Q: What is the target, and where does the binder sit on it?

A: It is an anti-sigma factor antagonist from Cyanobacteriota. The binder, a nanobody, lies along a strand near the target's N-terminus and against a neighboring helix. All structures and binding effects here are computed and would need experimental confirmation.

Q: The target's sequence is: MMSTQEFQLILLQPPERLDENGGSALETQLARLLPQKQALWVIDLAQVDFMDSAGLVSLVSGLKSARQIGCRLVLCNVQASVRLVLELTQLDSVFEIFDSL

The starting nanobody is: QVQLQESGGGLEQPGGSLRLSCATSGVNDNIEKLGWYRQAPGKQRELVATFNSDGTTEYADFVEGRFTISRDNAKNTVYLQMNGLRPEDTAVYYCHAQERDPSDSWGIIYWGQGTQVTVSS

Co-folded model of the target and the binder:
Amino acid sequence: MMSTQEFQLILLQPPERLDENGGSALETQLARLLPQKQALWVIDLAQVDFMDSAGLVSLVSGLKSARQIGCRLVLCNVQASVRLVLELTQLDSVFEIFDSL
Amino acid sequence: QVQLQESGGGLEQPGGSLRLSCATSGVNDNIEKLGWYRQAPGKQRELVATFNSDGTTEYADFVEGRFTISRDNAKNTVYLQMNGLRPEDTAVYYCHAQERDPSDSWGIIYWGQGTQVTVSS
């Protein structure tokens, strides 16, 4: 083996809406990951077509948690409506965003 | 929590064989799928083989009986025996675990770091 990936990839695929309920559900799932070190957290937003300020706060909280334990958090498959919210709040420059896995 | 570590990849000739191993820890009754995916350059990750929670196994059509998934629960290890290797099997092979979360329709998915399999043309 000449090279391997550096860390385990952990994928979260929240459904439909990142609002108060969806954000809370995401935070609950992320809290279960906190003992795991040296992992890449991927939030796959392919199913998410709506995000409000509560959902945004949850994403930012997740990013902060990942950084505290040395993990990267990245977003992928970001739909236009969610991308607009990230751009308007200038958080598109804070998150690592990829088109796909 | 769930940890997955693959090993056993390498370079082989067409028609050759490799056995991949995935050391697991933290796998519990909430895991609904445990198995192998692969990703060739420029392609998306695709299922190769998996155990389901009911004890059944699934194989992708392209496997065509050449690969066999197995597990040794005493060693917490899942294996993929790959026979009849073809150049098209060249990819990074990932150990994969998917949780069932009864409180919503989505669970956490875990991918190991991957192990490279290269079959010369």
């Amino acid at each position: 083996m000449m090279s391997t990936q550096e860390f385990q990839l952990i994928l979260l695929q929240p459904p439909e809406r990142l609002d108060e309920n969806g954000g809370s559900a995401l935070e609950t799932q992320l809290a279960r990951l906190l003992p795991q070190k040296q992992a890449l957290w991927v939030i796959d937003l392919a199913q998410v077509d709506f995000m409000d300020s509560a959902g945004l706060v949850s994403l930012v909280s997740g990013l902060k948690s990942a950084r505290q334990i040395g993990c990267r958090l990245v977003l992928c498959n970001v739909q236009a409506s969610v991308r607009l919210v990230l751009e308007l709040t200038q958080l598109d420059s804070v998150f690592e965003i990829f088109d796909s896995l | 929590q769930v940890q997955l570590q693959e090993s056993g990849g390498g370079l082989e000739q067409p028609g050759g064989s490799l056995r991949l191993s995935c050391a697991t820890s933290g796998v519990n009754d909430n895991i609904e799928k445990l198995g192998w995916y692969r990703q060739a350059p420029g392609k998306q990750r695709e299922l190769v083989a998996t155990f389901n929670s009911d004890g059944t196994t699934e194989y992708a059509d392209f496997v065509e009986g050449r690969f066999t998934i197995s597990r040794d629960n005493a060693k917490n290890t899942v294996y993929l025996q790959m026979n009849g290797l073809r150049p098209e099997d060249t990819a990074v092979y990932y150990c994969h675990a998917q949780e069932r979360d009864p409180s919503d329709s989505w669970g956490i998915i875990y991918w190991g770091q991957g192990t490279q399999v290269t079959v010369s043309s």

With residues numbered sequentially along each chain, not by an antibody scheme, how do they meet?

A: Binder Ile109, in the CDR3 loop, and framework Trp111 pair their backbones with target Leu11 and Leu9. Also in CDR3, Trp106 and Ile108 cover a largely nonpolar surface spanning strand and helix, Tyr110 rests on target Ile10, and Glu99 forms a salt bridge with target Arg32. This design is the first parent, meaning the best so far, against which each candidate is judged.

Q: What comes of Glu99 to Asp, Gly107 to Val and Tyr110 to Gln, all in CDR3?

A: Predicted affinity decreases sharply, and no reliable binding arrangement emerges. The shorter Asp may not reach target Arg32, Val may crowd the loop, and Gln offers target Ile10 less nonpolar surface, but these effects cannot be separated.

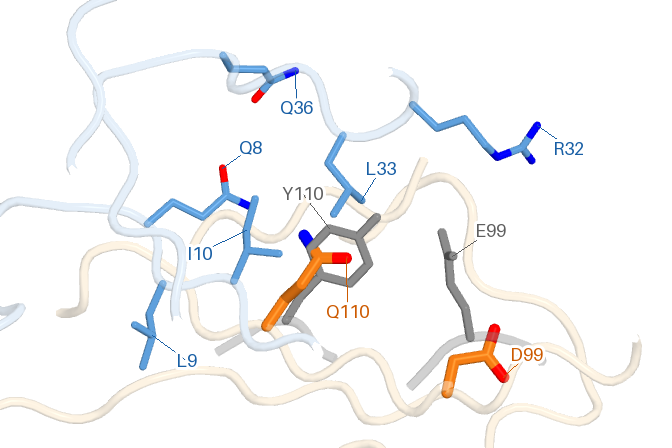
Tyr110 to Gln and Glu99 to Asp near target Ile10 and Arg32, with old side chains gray, new ones orange and target residues blue. Here and below, any dashes link polar atoms that lie close in one sampled model; the text goes by what most predictions agree on, which may be fewer bonds.

Q: And Ser105 to Gly, in the same loop?

A: It ranks lower. Ser only grazes target Pro15, so little direct contact is at stake. Binder Gly107 and Ile109 gain contacts with target Gln13 while Ile108 leaves target Gln29, suggesting that the more flexible loop settles differently.

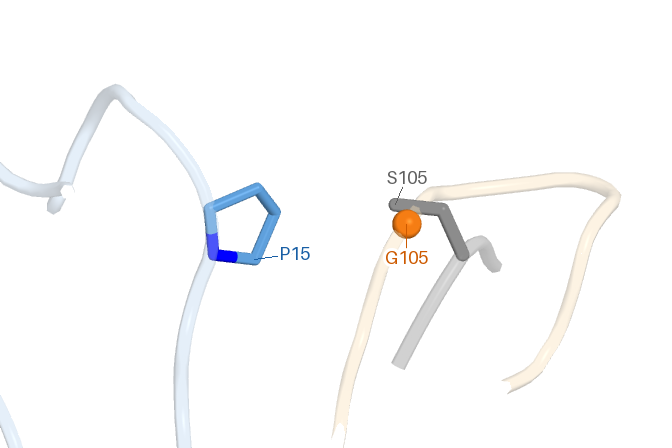
Ser105 to Gly beside target Pro15.

Q: What about Trp106 to Ile, Ile108 to Thr and Ile109 to Ser?

A: The combination is predicted to be strongly deleterious, leaving the binder's placement uncertain. Shrinking these side chains together, and making two polar, plausibly removes too much cover from target Leu11, Leu12 and Leu33.

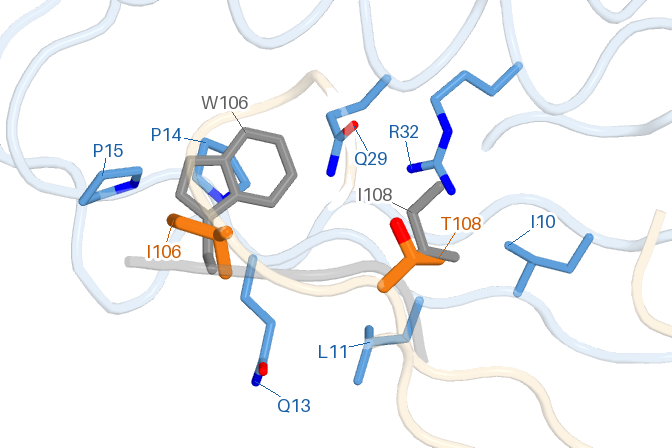
Trp106 to Ile and Ile108 to Thr, overlaid on the parent's pose near target Pro14 and Gln29.

Q: How does Trp106 to Ile fare with Ile109 to Gln?

A: Predicted affinity increases, and this becomes the parent. Ile106 keeps most of Trp's packing, adds target Ala25 and hydrogen-bonds through its backbone to target Gln29. Gln109 preserves the pairing and packing with target Leu11. A compact hydrophobe may suit position 106 better, though either substitution could be responsible.

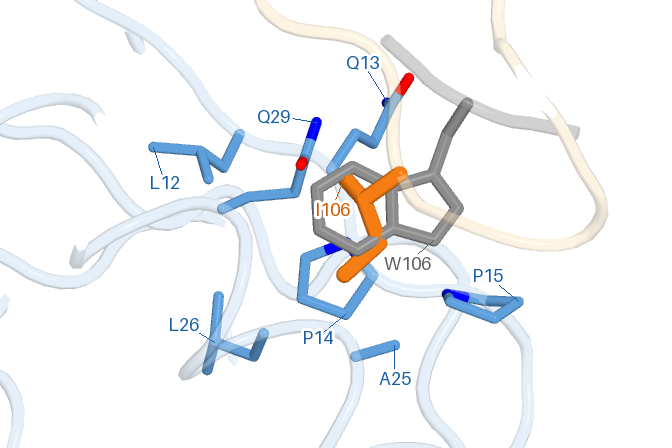
Trp106 to Ile among target Leu12, Pro14, Ala25, Leu26 and Gln29.

Q: What follows from Glu99 to Gln, Ile106 to Val and Tyr110 to His?

A: This candidate ranks far lower and has no dependable pose. Gln lacks the charge that complements target Arg32, while Val and His offer less nonpolar surface, so several anchors may weaken at once.

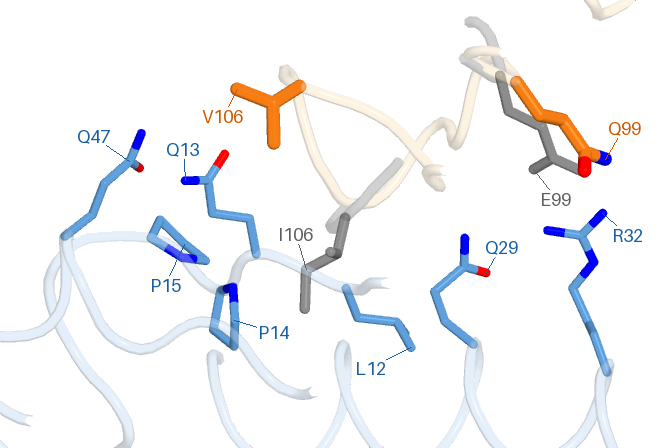
Ile106 to Val and Glu99 to Gln, overlaid on the parent's pose near target Leu12 and Arg32.

Q: And Gln109 to Trp alone?

A: It is expected to reduce affinity. Trp keeps the same contacts with target Leu11, and hydrogen bonds even appear elsewhere, to target Gln13 and Glu6. The contacts do not explain the decline.

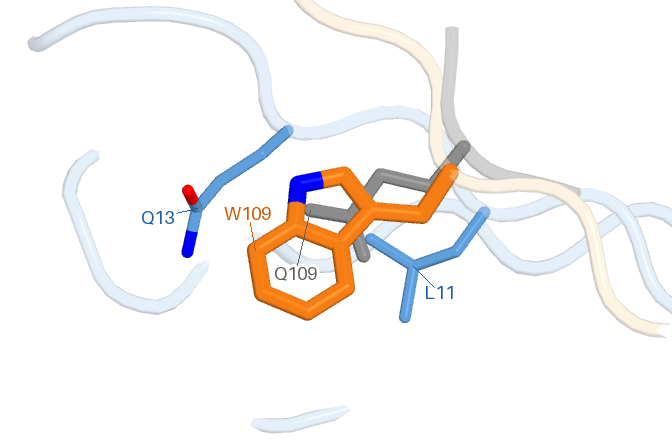
Gln109 to Trp beside target Leu11 and Gln13.

Q: What do Gly107 to Thr and Ile108 to Arg do?

A: They are computed to be highly unfavorable. Thr107 pairs its backbone with target Gln13 and Arg108 hydrogen-bonds to target Gln29, but the packing against target Leu33 disappears. Arg108 also brings positive charge close to target Arg32, and binder Glu99 loses its salt bridge, so repulsion is a likely contributor.

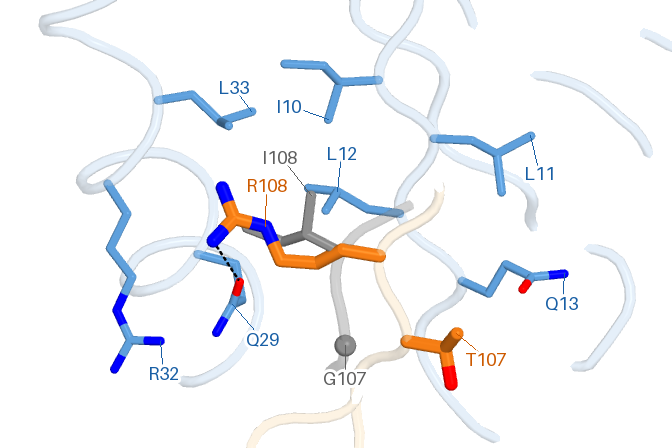
Ile108 to Arg and Gly107 to Thr near target Gln13, Gln29, Arg32 and Leu33.

Q: What about Gln109 to Pro?

A: Predicted affinity decreases steeply, with no convincing complex. Gln109 pairs with target Leu11 through its backbone. Proline has no amide hydrogen and restricts backbone shape, so it probably disrupts that strand pairing.

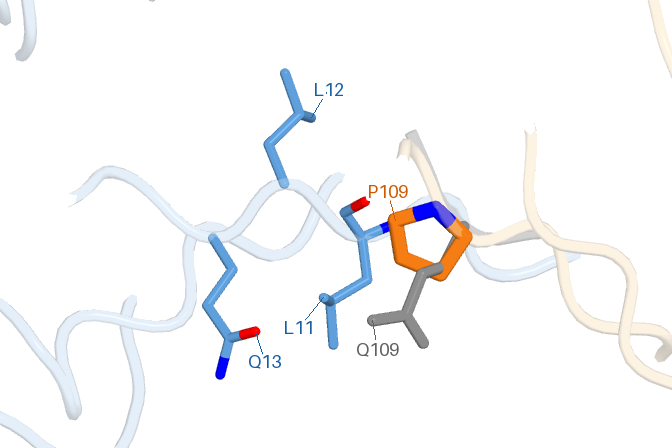
Gln109 to Pro, overlaid on the parent's pose beside target Leu11.

Q: And Ile106 to Asp with Gly107 to Phe?

A: The pair ranks much lower, and the binder cannot be placed with confidence. Asp would put a charge against target Leu12 and Leu26, while Phe may be too bulky beside the strand. Either could be enough.

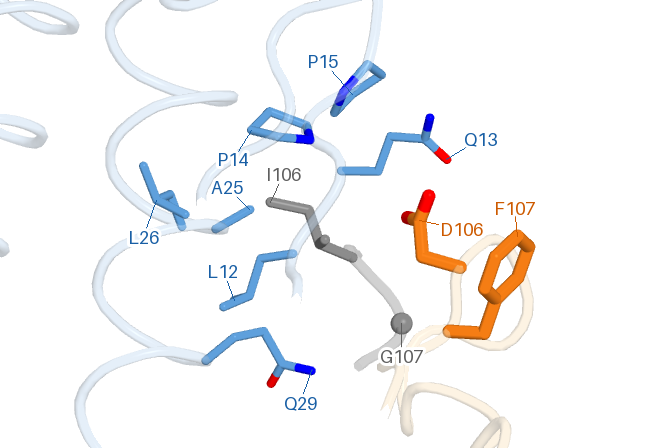
Ile106 to Asp and Gly107 to Phe, overlaid on the parent's pose near target Leu12, Gln13 and Leu26.

Q: How does Tyr110 to Trp fare, at the end of CDR3?

A: It is predicted to be beneficial and is carried forward. Like Tyr, Trp lies against target Ile10. The new contacts are in the framework, where binder Arg45, Tyr94 and Gly112 engage target Gln5, so the larger ring may subtly reseat the nanobody.

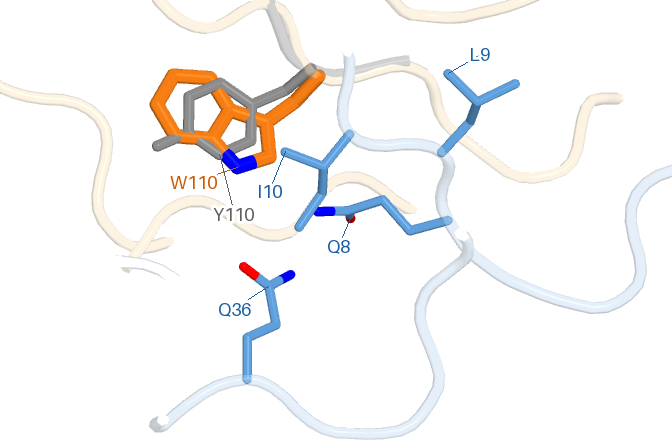
Tyr110 to Trp near target Gln8, Ile10 and Gln36.

Q: What about Glu99 to Trp, Ser105 to Leu and Ile106 to Trp?

A: Together they are expected to reduce affinity. Trp106 packs broadly, but Trp99 only brushes target Arg32, and Leu105 gives up the hydrogen bond that Ser makes to target Gln29 in this parent. The added bulk apparently does not repay those polar losses.

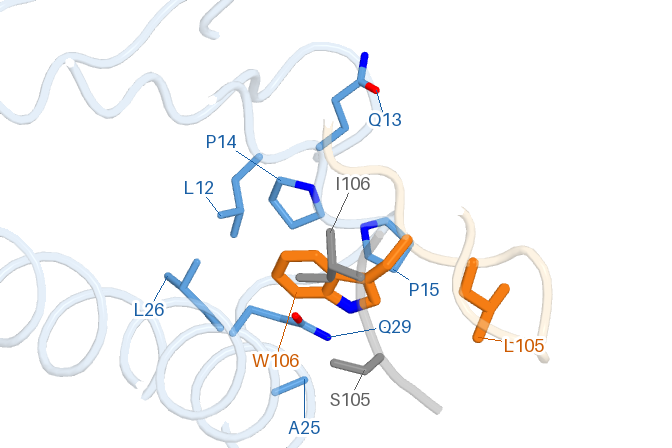
Ile106 to Trp and Ser105 to Leu near target Pro15, Leu26 and Gln29.

Q: What does Ser105 to Gly do in this parent?

A: This time it is predicted to be neutral, and the parent stays. Gly loses the hydrogen bond to target Gln29, which suggests that bond is worth little. The same substitution ranks lower in the starting design, so its effect depends on the surrounding sequence.

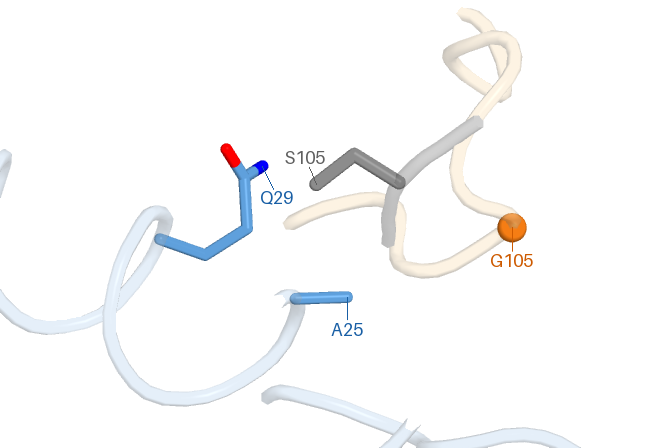
Ser105 to Gly near target Ala25 and Gln29.

Q: And Ile108 to Val, Gln109 to Ser and Trp110 to Tyr?

A: This candidate ranks higher and becomes the parent. Val108 meets target Gln29 and Leu33 instead of Leu12. Ser109 sheds packing on target Leu11 but keeps the backbone bond, Tyr110 still covers target Ile10, and binder Gly107 now pairs with target Gln13. Smaller side chains may let the strand pairing extend, although no single substitution can be credited.

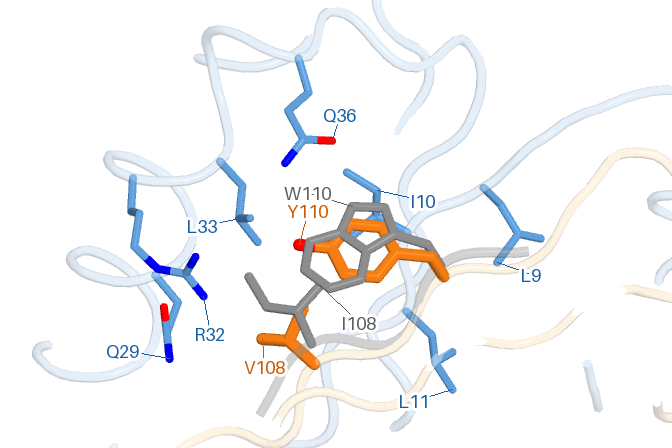
Ile108 to Val and Trp110 to Tyr near target Ile10, Gln29 and Leu33.

Q: What comes of Ser105 to Gly, Val108 to Ile and Tyr110 to Ile?

A: Predicted affinity is essentially unchanged, so none is kept. Gly105 stays peripheral, and Ile108 retains Val's partners. Ile110 rests on target Gln8 instead of Ile10, while the binder's N-terminus gains contacts with target Leu33 and Leu34 and its framework loses packing on target Leu101. These shifts may cancel.

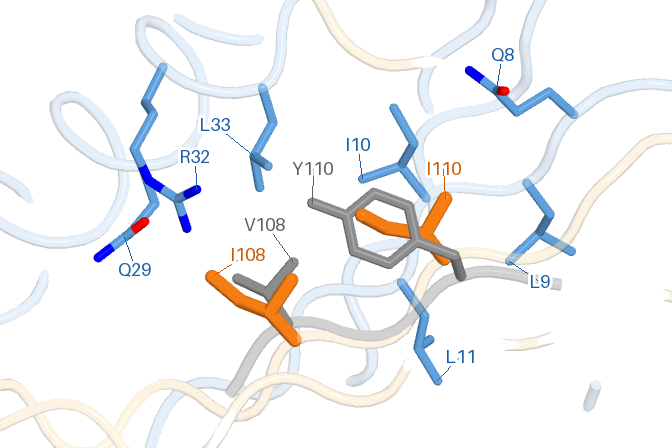
Val108 to Ile and Tyr110 to Ile near target Gln8, Ile10 and Leu33.

Q: What about Glu99 to Asn, Asp104 to Glu and Ser109 to His?

A: They are computed to be unfavorable. His109 adds packing on target Leu11 and Gln13 and a hydrogen bond to the latter, while binder position 104 has no lasting contact either way. Asn99 loses the salt bridge to target Arg32, which may outweigh those additions.

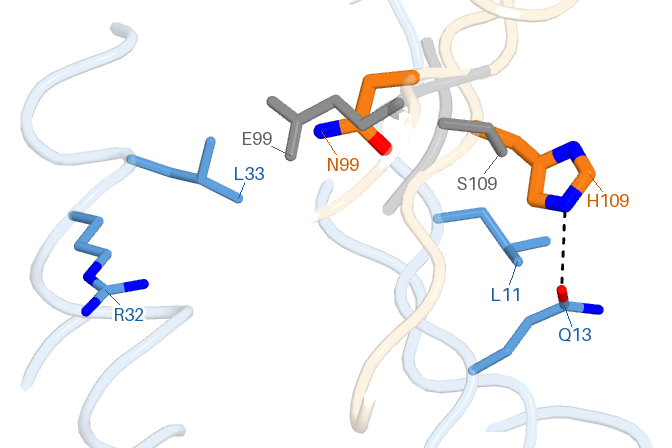
Ser109 to His and Glu99 to Asn near target Leu11, Gln13 and Arg32.

Q: And Ile106 to Arg, Gly107 to Phe and Ser109 to Gly?

A: These are expected to reduce affinity greatly, and no trustworthy pose results. Arg would bring charge to a nonpolar patch, Phe could crowd the pairing with target Gln13, and Gly could loosen the binder's strand.

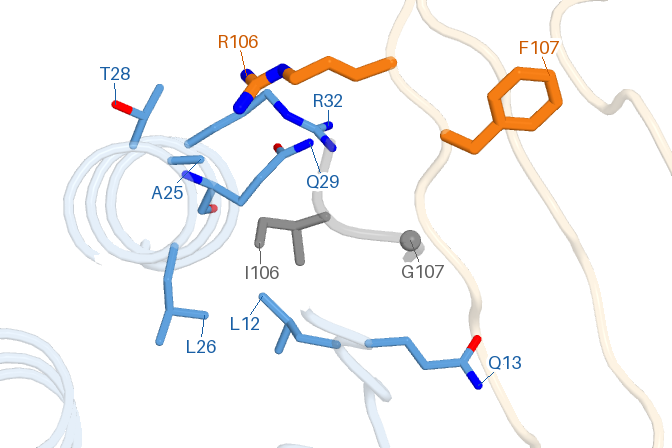
Ile106 to Arg and Gly107 to Phe, overlaid on the parent's pose near target Gln13, Leu26 and Gln29.

Q: How does Val108 to Ile fare alone?

A: It ranks about the same, so Val stays. Ile keeps target Gln29 and Leu33 and also reaches Leu12, without evident benefit. Either branched hydrophobe seems to fit, which argues against Val alone explaining the earlier gain.

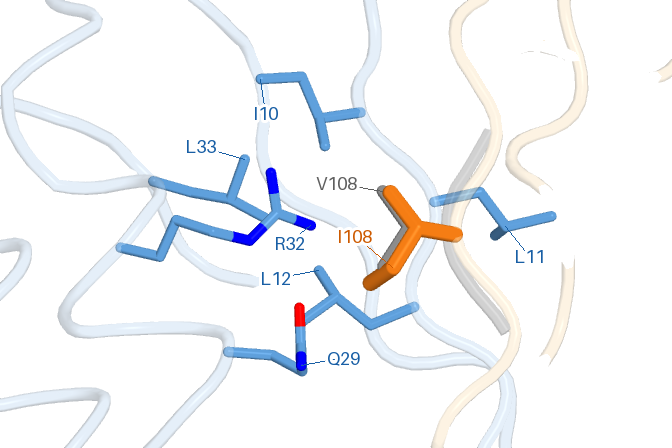
Val108 to Ile among target Leu12, Gln29 and Leu33.

Q: What about Thr57 to Ile, in CDR2, with Gly107 to Ala and Val108 to Thr?

A: Predicted affinity decreases. Binder position 57 makes no stable contact before or after, and Ala107 keeps the backbone bond to target Gln13. Thr108 resembles Val in shape but trades packing on target Gln29 and Leu33 for a hydrogen bond to Gln29. Its polarity is a plausible cause, though it is not isolated.

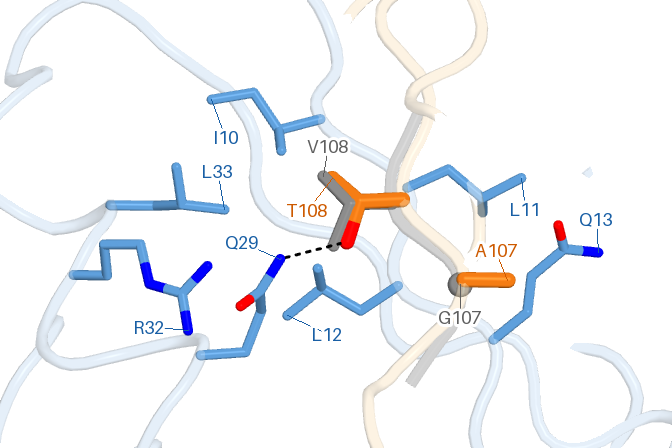
Val108 to Thr and Gly107 to Ala near target Gln13, Gln29 and Leu33.

Q: And Glu99 to Leu?

A: It is predicted to be strongly deleterious. Leu makes no lasting contact where Glu pairs with target Arg32. Binder Asp104 takes up a salt bridge with that arginine without rescuing the candidate, suggesting that the position of the charge matters.

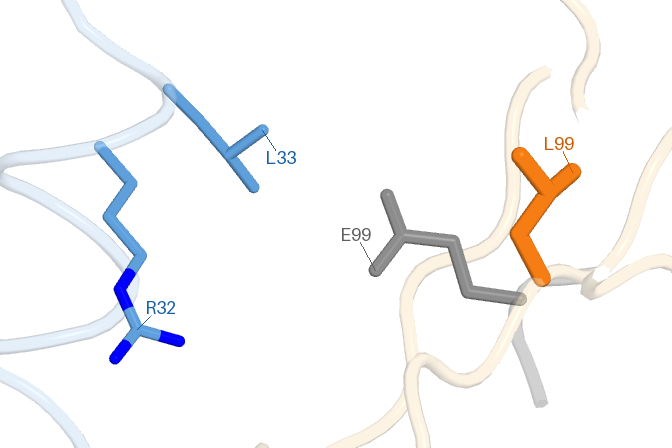
Glu99 to Leu near target Arg32 and Leu33.

Q: Which design ranks highest overall?

A: The one that differs from the start by Trp106 to Ile, Ile108 to Val and Ile109 to Ser. It ranks far higher than the starting nanobody, and its interface is predicted with confidence.

Its sequence is: QVQLQESGGGLEQPGGSLRLSCATSGVNDNIEKLGWYRQAPGKQRELVATFNSDGTTEYADFVEGRFTISRDNAKNTVYLQMNGLRPEDTAVYYCHAQERDPSDSIGVSYWGQGTQVTVSS

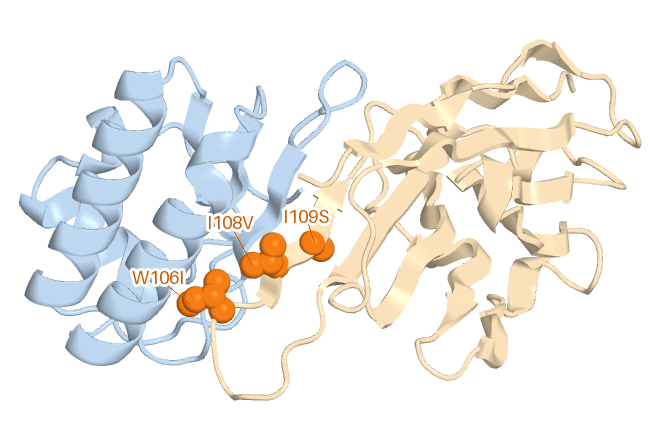
The whole complex, with the target pale blue, the binder pale orange and side chains that differ from the start as orange spheres.

Q: What does this target want from a binder?

A: The predictions favor a backbone that pairs along the target's strand, with binder positions 107, 109 and 111 meeting target Gln13, Leu11 and Leu9. Gly suits 107, and a small Ser suffices at 109. Around that pairing they favor Ile at 106 against target Leu12 and Leu26, Val or Ile at 108 against target Leu33, and Tyr or Trp at 110 over target Ile10, though Ile is tolerated there in one combination. Binder Glu99 supplies the charge opposite target Arg32, and every candidate replacing it ranks lower.

They disfavor Pro or Trp at binder position 109. Judging only from combined substitutions, they also disfavor charge at 106, bulk at 107, and polar or positive side chains at 108. Extra contacts alone do not reliably raise predicted affinity: preserving the backbone pairing, nonpolar fit and salt bridge together appears to matter more.